Design review of a nanobody against ferrous iron transport protein A

The target was ferrous iron transport protein A, a small protein associated with iron uptake in prokaryotes. The site spanned a short helix and its neighbouring loops and strands.

Target sequence: MRLCEVEPGRSVRVKRITGGPVGRFMEMGLLPGTEVKVVKRAPLGDPIEVIVRGYRLSLRLEEAKYLEVE

Starting nanobody (VHH): QVQLQESGGGLEQPGGSLRLSCATSGVDYDRTFVGWYRQAPGKQRELVATFGKDDVPIYADFVEGRFTISRDNAKNTVYLQMNGLRPEDTAVYYCHALDNDQSRPPPPHYWGQGTQVTVSS

Computed backbone of the complex, before any changes:
Amino acid sequence: MRLCEVEPGRSVRVKRITGGPVGRFMEMGLLPGTEVKVVKRAPLGDPIEVIVRGYRLSLRLEEAKYLEVE
Amino acid sequence: QVQLQESGGGLEQPGGSLRLSCATSGVDYDRTFVGWYRQAPGKQRELVATFGKDDVPIYADFVEGRFTISRDNAKNTVYLQMNGLRPEDTAVYYCHALDNDQSRPPPPHYWGQGTQVTVSS
């Protein structure tokens, strides 16, 4: 399952990074083993707001699709 | 303590090859991403390649199959084999480690001193 497919209110764990802005993911701590909670989607469904390592960040679905989760 | 020492940079012609080496110490490879960034003059530092967990390499899109990251566990050394070099590959190349310590927000980053790669036009 990819992060872009996770419904708001769910917590998942990053399994691996498959591509995309990998440097940005590493800077944000979006790394294998890290828990991610999907908080909400914008009214048009993009971007999503997540909590990672205790802080909030906004991800476009085009970015989130590169994060495999479980 | 984590220590990273690069070597192998130099001057090459377009289409040429170089192999960069990063000698590492104090690195837990089960948890730590070790790889390469580069910074051209006047540009932001950008990821080139890294190893994640289980030795699966991750490459930036601009690599286009030209570079290969590898690791020799016996020597605690990470390599970047650079083939098909282009003038736009001219940059300082840095060894980089990211300790994926889940208890730390943000995870610690470590940098080498850099090694210059120059590809003539």

All structures here were modelled, and the binding outcomes were predicted from them rather than measured. Numbering is sequential along each chain and follows no antibody scheme. Each trial was compared with the parent sequence, meaning the best design up to that point.

In the starting model, binder F33 in CDR1 and L98 in CDR3 lay against target M26 and L31, with F33 also reaching target P32. Binder L47 in the framework and I58 in CDR2 met target V22. Further along, CDR3 hydrogen-bonded to target P32, T34 and R53.

Trial 1. Introduced into the starting design, I58L in CDR2 with H96P and P107N in CDR3 produced a predicted loss in binding. Binder I58 had touched target V22, H96 had grazed target M26, and P107 had rested on target G29 and R53. The variant could not be placed reliably, so the cause was unclear, though a proline at the base of CDR3 may have distorted the loop.

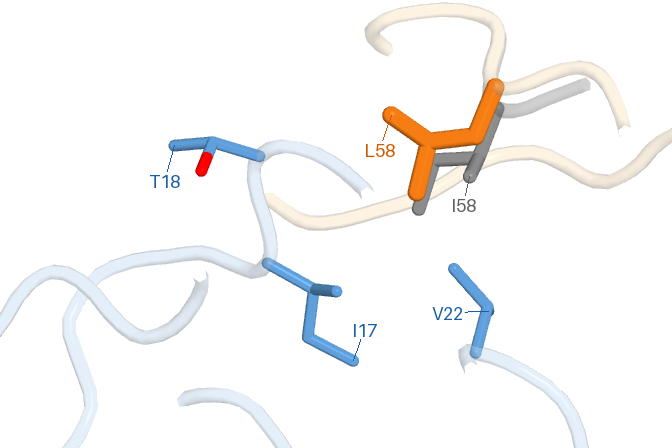
I58L laid onto the earlier pose near target I17, T18 and V22, with the old side chain gray, the new one orange and target residues blue. Only one of the repeated predictions is pictured each time, with dashes for its possible hydrogen bonds; the discussion ignores those that don't recur across predictions.

Trial 2. The model estimated that I58Y, with R104L and P106K in CDR3, boosted binding. Binder Y58 kept target V22, reached target I17 and hydrogen-bonded to its backbone, as a ring tipped with a hydroxyl can. That made it the likeliest contributor, since L104 simply retained a backbone bond to target R53 and position 106 still lacked a stable contact. All three mutations were carried forward.

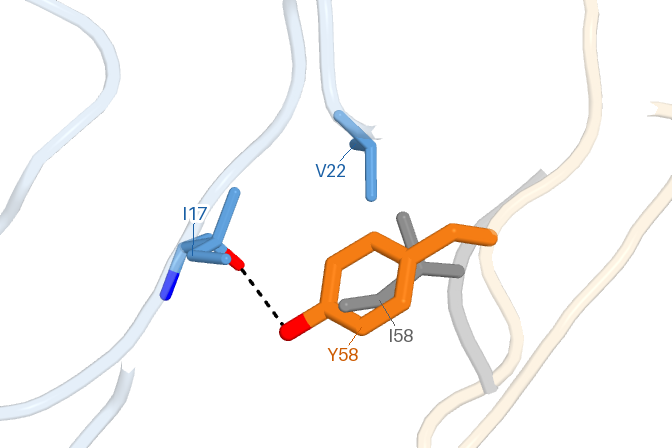
I58Y beside target I17 and V22.

Trial 3. The variant with L98N and Q102D in CDR3 was predicted to lose much of its affinity. Binder L98 had covered target M26 and L31, while Q102 had touched target G33 and hydrogen-bonded to target T34. No dependable pose emerged. Asparagine probably suited the nonpolar patch poorly, and the shorter aspartate may have fallen short of its partner.

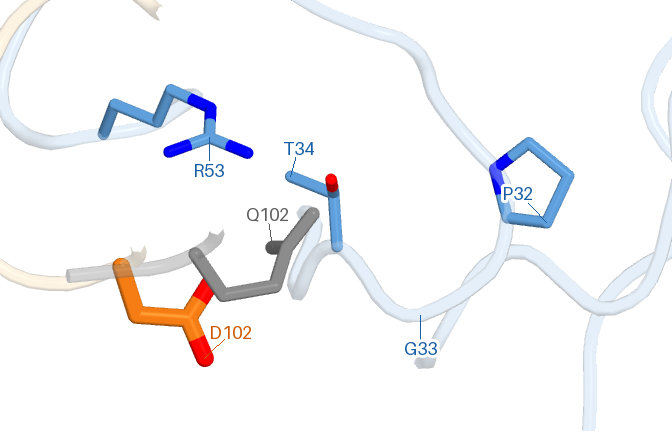
Q102D with target P32, G33, T34 and R53.

Trial 4. With T50L in CDR2 and N100Y and P105A in CDR3, the modelled interaction was strongly disfavoured. Binder T50 and P105 had only brushed the target, whereas N100 had touched target L31 and hydrogen-bonded to target R53 and the P32 backbone. A bulky ring in place of that compact amide was the main suspect, but the new geometry was unresolved.

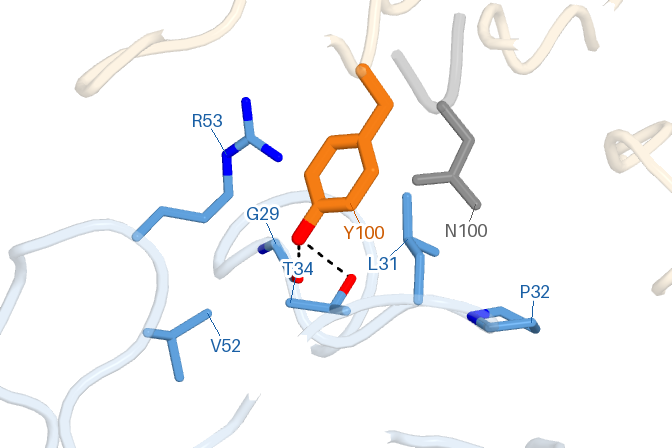
N100Y among target L31, P32, T34 and R53.

Trial 5. The Q102E and P107D mutant was expected to bind far less tightly than the parent sequence. Glutamate removed the amide donor beside target T34, and aspartate put a charge where proline had lain on target G29, L31 and R53. With no trustworthy pose, nothing suggested that either acid benefited from the nearby arginine.

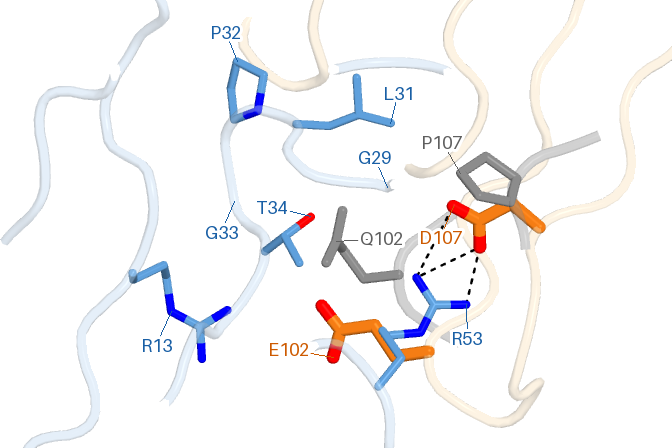
Q102E and P107D near target G29, L31, T34 and R53.

Trial 6. The predicted change in binding for F33M, Y58M and L98F, one in each CDR, was a large decrease. These altered both main binder residues on target M26 and L31 and removed the tyrosine bonded to target I17. The complex was uncertain, but all three replacements were hydrophobic, suggesting that shape mattered as well.

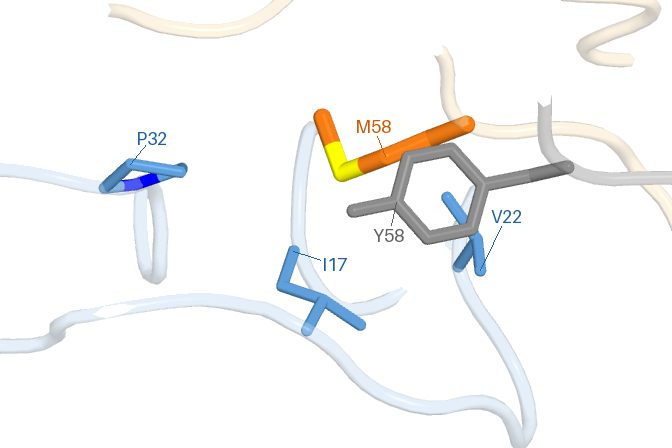
Y58M with target I17, V22 and P32.

Trial 7. Introduced into the parent sequence, F33Y and the CDR3 mutation D101S produced a large predicted loss. Tyrosine added a hydroxyl where binder F33 had met nonpolar target M26, L31 and P32, possibly leaving it without a partner. Binder D101 had bonded to target R53 through a backbone interaction, so serine may have acted on loop shape. No reliable structure separated these explanations.

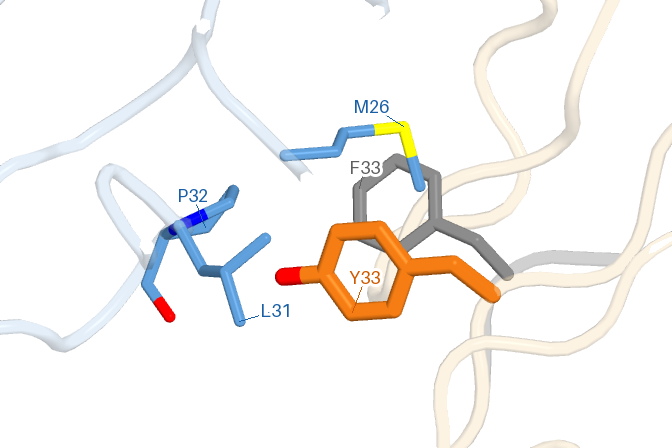
F33Y beside target M26, L31 and P32.

Trial 8. The model estimated that V34L in CDR1 and H109K in CDR3 strengthened binding. Binder H109 had only skimmed target M26 and E27, whereas the longer, positive K109 formed a salt bridge with E27. This plausibly drove the gain, as binder position 34 had no lasting contact before or after. Binder P105 also gained a backbone bond to target R53, while Q102 and P107 shed some contacts. Both mutations were kept.

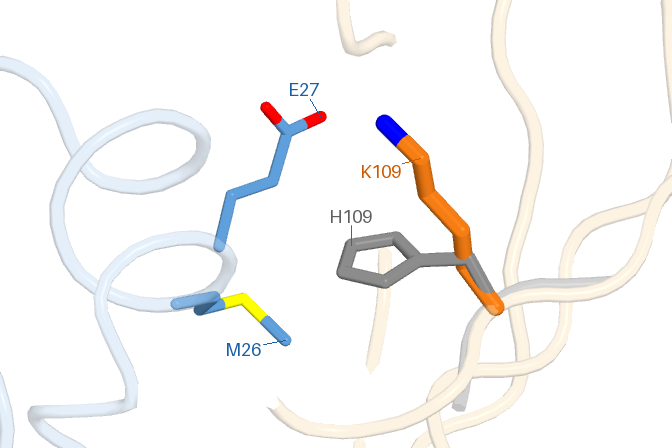
H109K beside target M26 and E27.

Trial 9. The Y58A and L104T variant was predicted to lose affinity sharply. Alanine removed the ring that had covered target I17 and V22, while threonine introduced branching next to a backbone that had bonded to target R53. Lost packing was the simpler explanation, although the variant had no dependable placement.

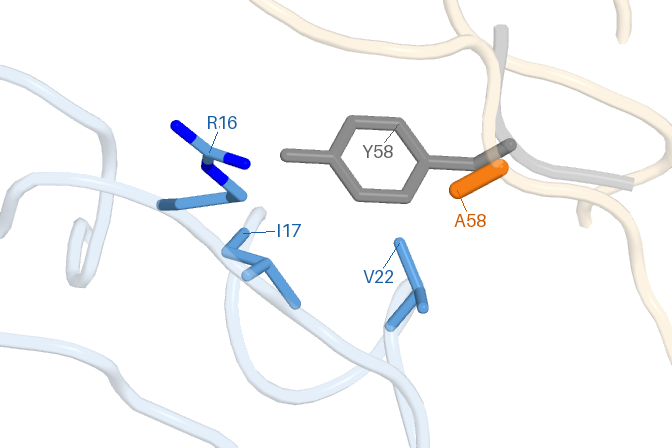
Y58A with target R16, I17 and V22.

Trial 10. With N100L, D101E and P107K, the computed interaction was heavily disfavoured. Leucine lacked the amide with which binder N100 could bond to target P32 and R53, and glutamate lengthened its neighbour. Lysine replaced a rigid ring lying on target E27, G29 and L31. Any of these could have unsettled CDR3, and the new contacts could not be established.

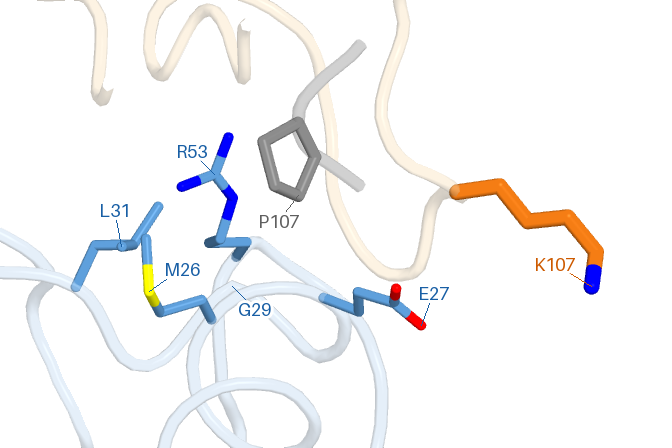
P107K laid onto the earlier pose near target E27, G29, L31 and R53.

Trial 11. The L98V, L104R and K109H mutant was expected to bind less tightly than the parent sequence. Histidine gave up the salt bridge to target E27. The smaller binder V98 still met target M26 and L31, and R104 kept the backbone bond to target R53, but binder F33 and T50 lost M26. These losses apparently outweighed gains elsewhere, including a bond from binder N100 to target T34.

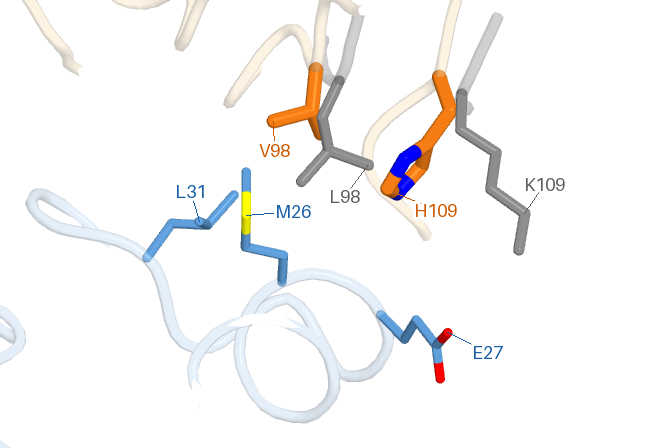
L98V and K109H with target M26, E27 and L31.

Trial 12. For Y58K and L104D, the predicted change in binding was a steep decrease. Binder K58 touched target V22 and bonded to the I17 backbone, but lacked the ring's packing against I17. Binder D104 kept its backbone bond to target R53, while P105 lost its own. These modest shifts explained the drop only partly; a charge on a nonpolar surface may have added to the cost.

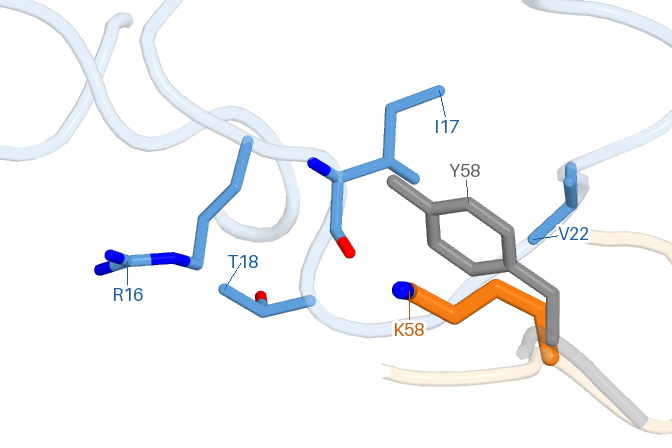
Y58K near target R16, I17, T18 and V22.

Trial 13. Placed in the parent sequence, F33V and Y58R produced a large loss in computed binding. Two binder rings were removed, one from target M26, L31 and P32 and one from target I17 and V22. The pose was indeterminate, but valine was plausibly too small and arginine too polar for these surfaces.

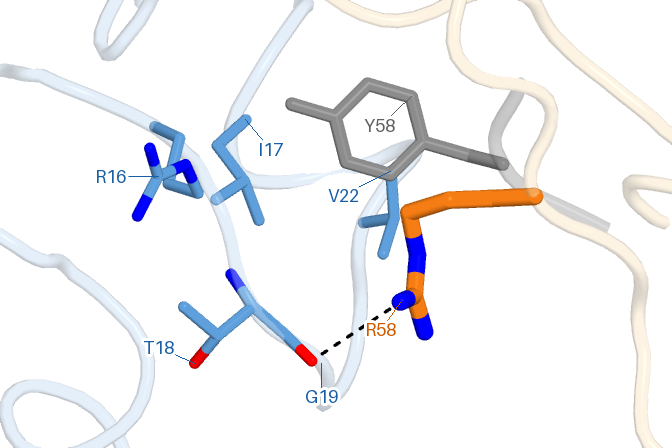
Y58R near target R16, I17, G19 and V22.

Trial 14. The model estimated that N100R and P105A greatly diminished binding. Arginine may have been too long for binder N100's place among target L31, P32 and R53, and may have repelled R53. Alanine could have loosened the backbone through which binder P105 bonded to R53. No credible pose distinguished the two, and trial 4 had also changed both positions.

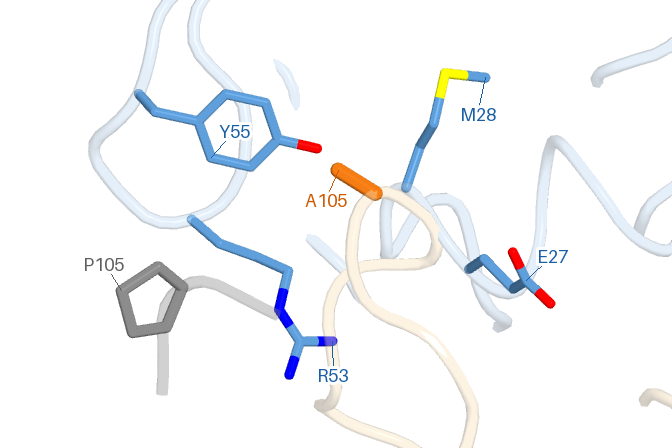
P105A laid onto the earlier pose near target E27, M28, R53 and Y55.

Trial 15. The F33L and Q102S variant was predicted to have far lower affinity. Leucine offered no flat ring to target M26, L31 and P32, and serine probably lacked glutamine's reach to target T34. Both inferences rested on the parent's contacts, because the variant's were uncertain.

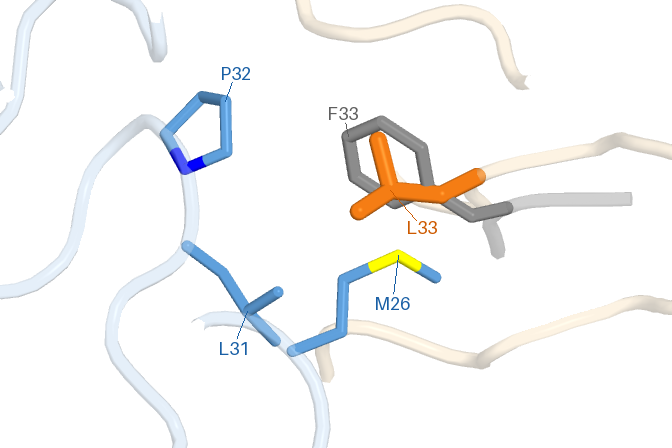
F33L with target M26, L31 and P32.

Trial 16. With Y58I and K106R, the modelled interaction was essentially unaffected. Binder I58 kept target V22 but lost I17. Binder K106 had by now settled against target Y55, and arginine added a hydrogen bond to it and a contact with target M28. The gain may have offset the loss. The parent sequence was retained.

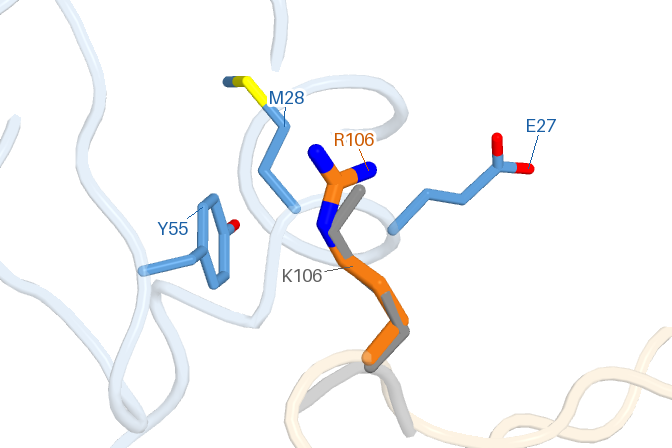
K106R beside target E27, M28 and Y55.

Trial 17. The K106Y and P107K mutant was expected to bind much more weakly than the parent sequence. Tyrosine replaced a flexible side chain beside target Y55, and lysine again put a charge at a position facing target L31. The binding mode was unresolved, but the echo of trial 10 cast suspicion on P107K.

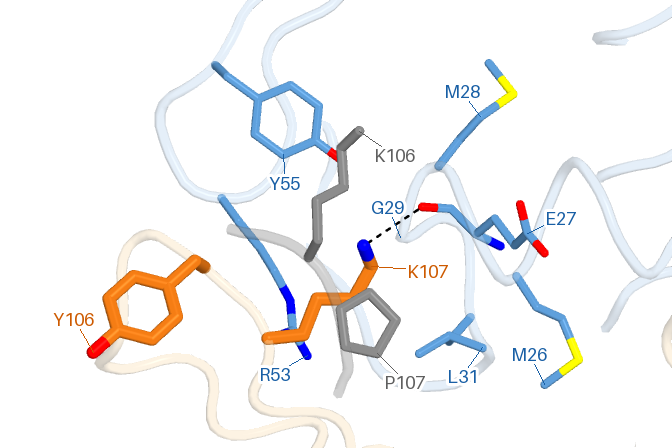
K106Y and P107K among target E27, G29, L31, R53 and Y55.

Trial 18. The predicted change in binding for F33W and P107L was an increase. Binder W33 kept target M26, L31 and P32 and extended to I17. Binder L107 held target L31, trading E27 and G29 for R53. Binder L47 also gained target G23 and M26, while binder N100 lost its bond to target R53 and K106 left target Y55. Broader nonpolar packing probably outweighed those losses, and both mutations were kept.

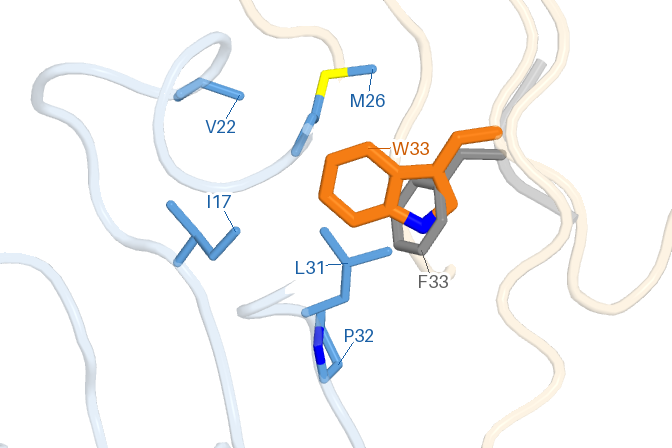
F33W with target I17, V22, M26, L31 and P32.

The best design came from trial 18 and carried F33W, V34L, I58Y, R104L, P106K, P107L and H109K. It was predicted to bind far better than the start, with moderate confidence in its modelled interface.

Final sequence: QVQLQESGGGLEQPGGSLRLSCATSGVDYDRTWLGWYRQAPGKQRELVATFGKDDVPYYADFVEGRFTISRDNAKNTVYLQMNGLRPEDTAVYYCHALDNDQSLPKLPKYWGQGTQVTVSS

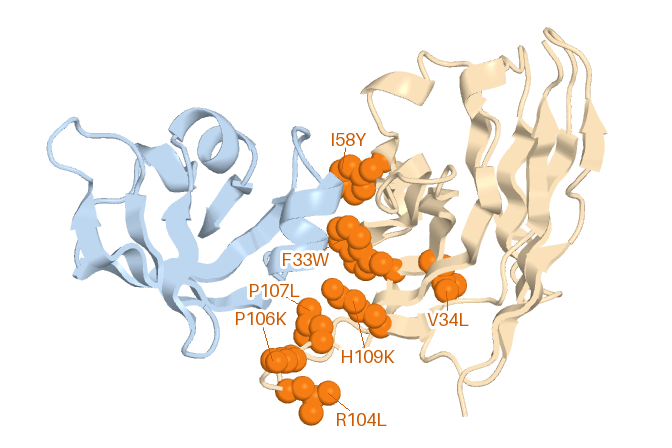
The whole final complex, with the target pale blue, the binder pale orange and side chains that differ from the start as orange spheres.

No mutation was tried alone, so preferences at single positions remained inferences. The predictions favoured broad hydrophobic cover of target I17, V22, M26, L31 and P32. On the binder, that meant tryptophan or phenylalanine at 33, leucine at 98 and leucine or proline at 107, supported by Y37, L47 and T50. Tyrosine at 58 supplied both packing and a hydrogen bond, although isoleucine sufficed alongside K106R.

At the polar edge, the predictions favoured keeping the amides of binder N100 and Q102 for target P32 and T34, and binder P105 for its backbone bond to target R53. Trials 8 and 11 supported lysine at binder 109 opposite target E27, though that salt bridge was not among the final model's main contacts. The predictions disfavoured variants with smaller or hydroxyl-bearing side chains at binder 33, tiny or charged ones at 58, polar or charged ones at 107, or replacements for L98, N100 and Q102.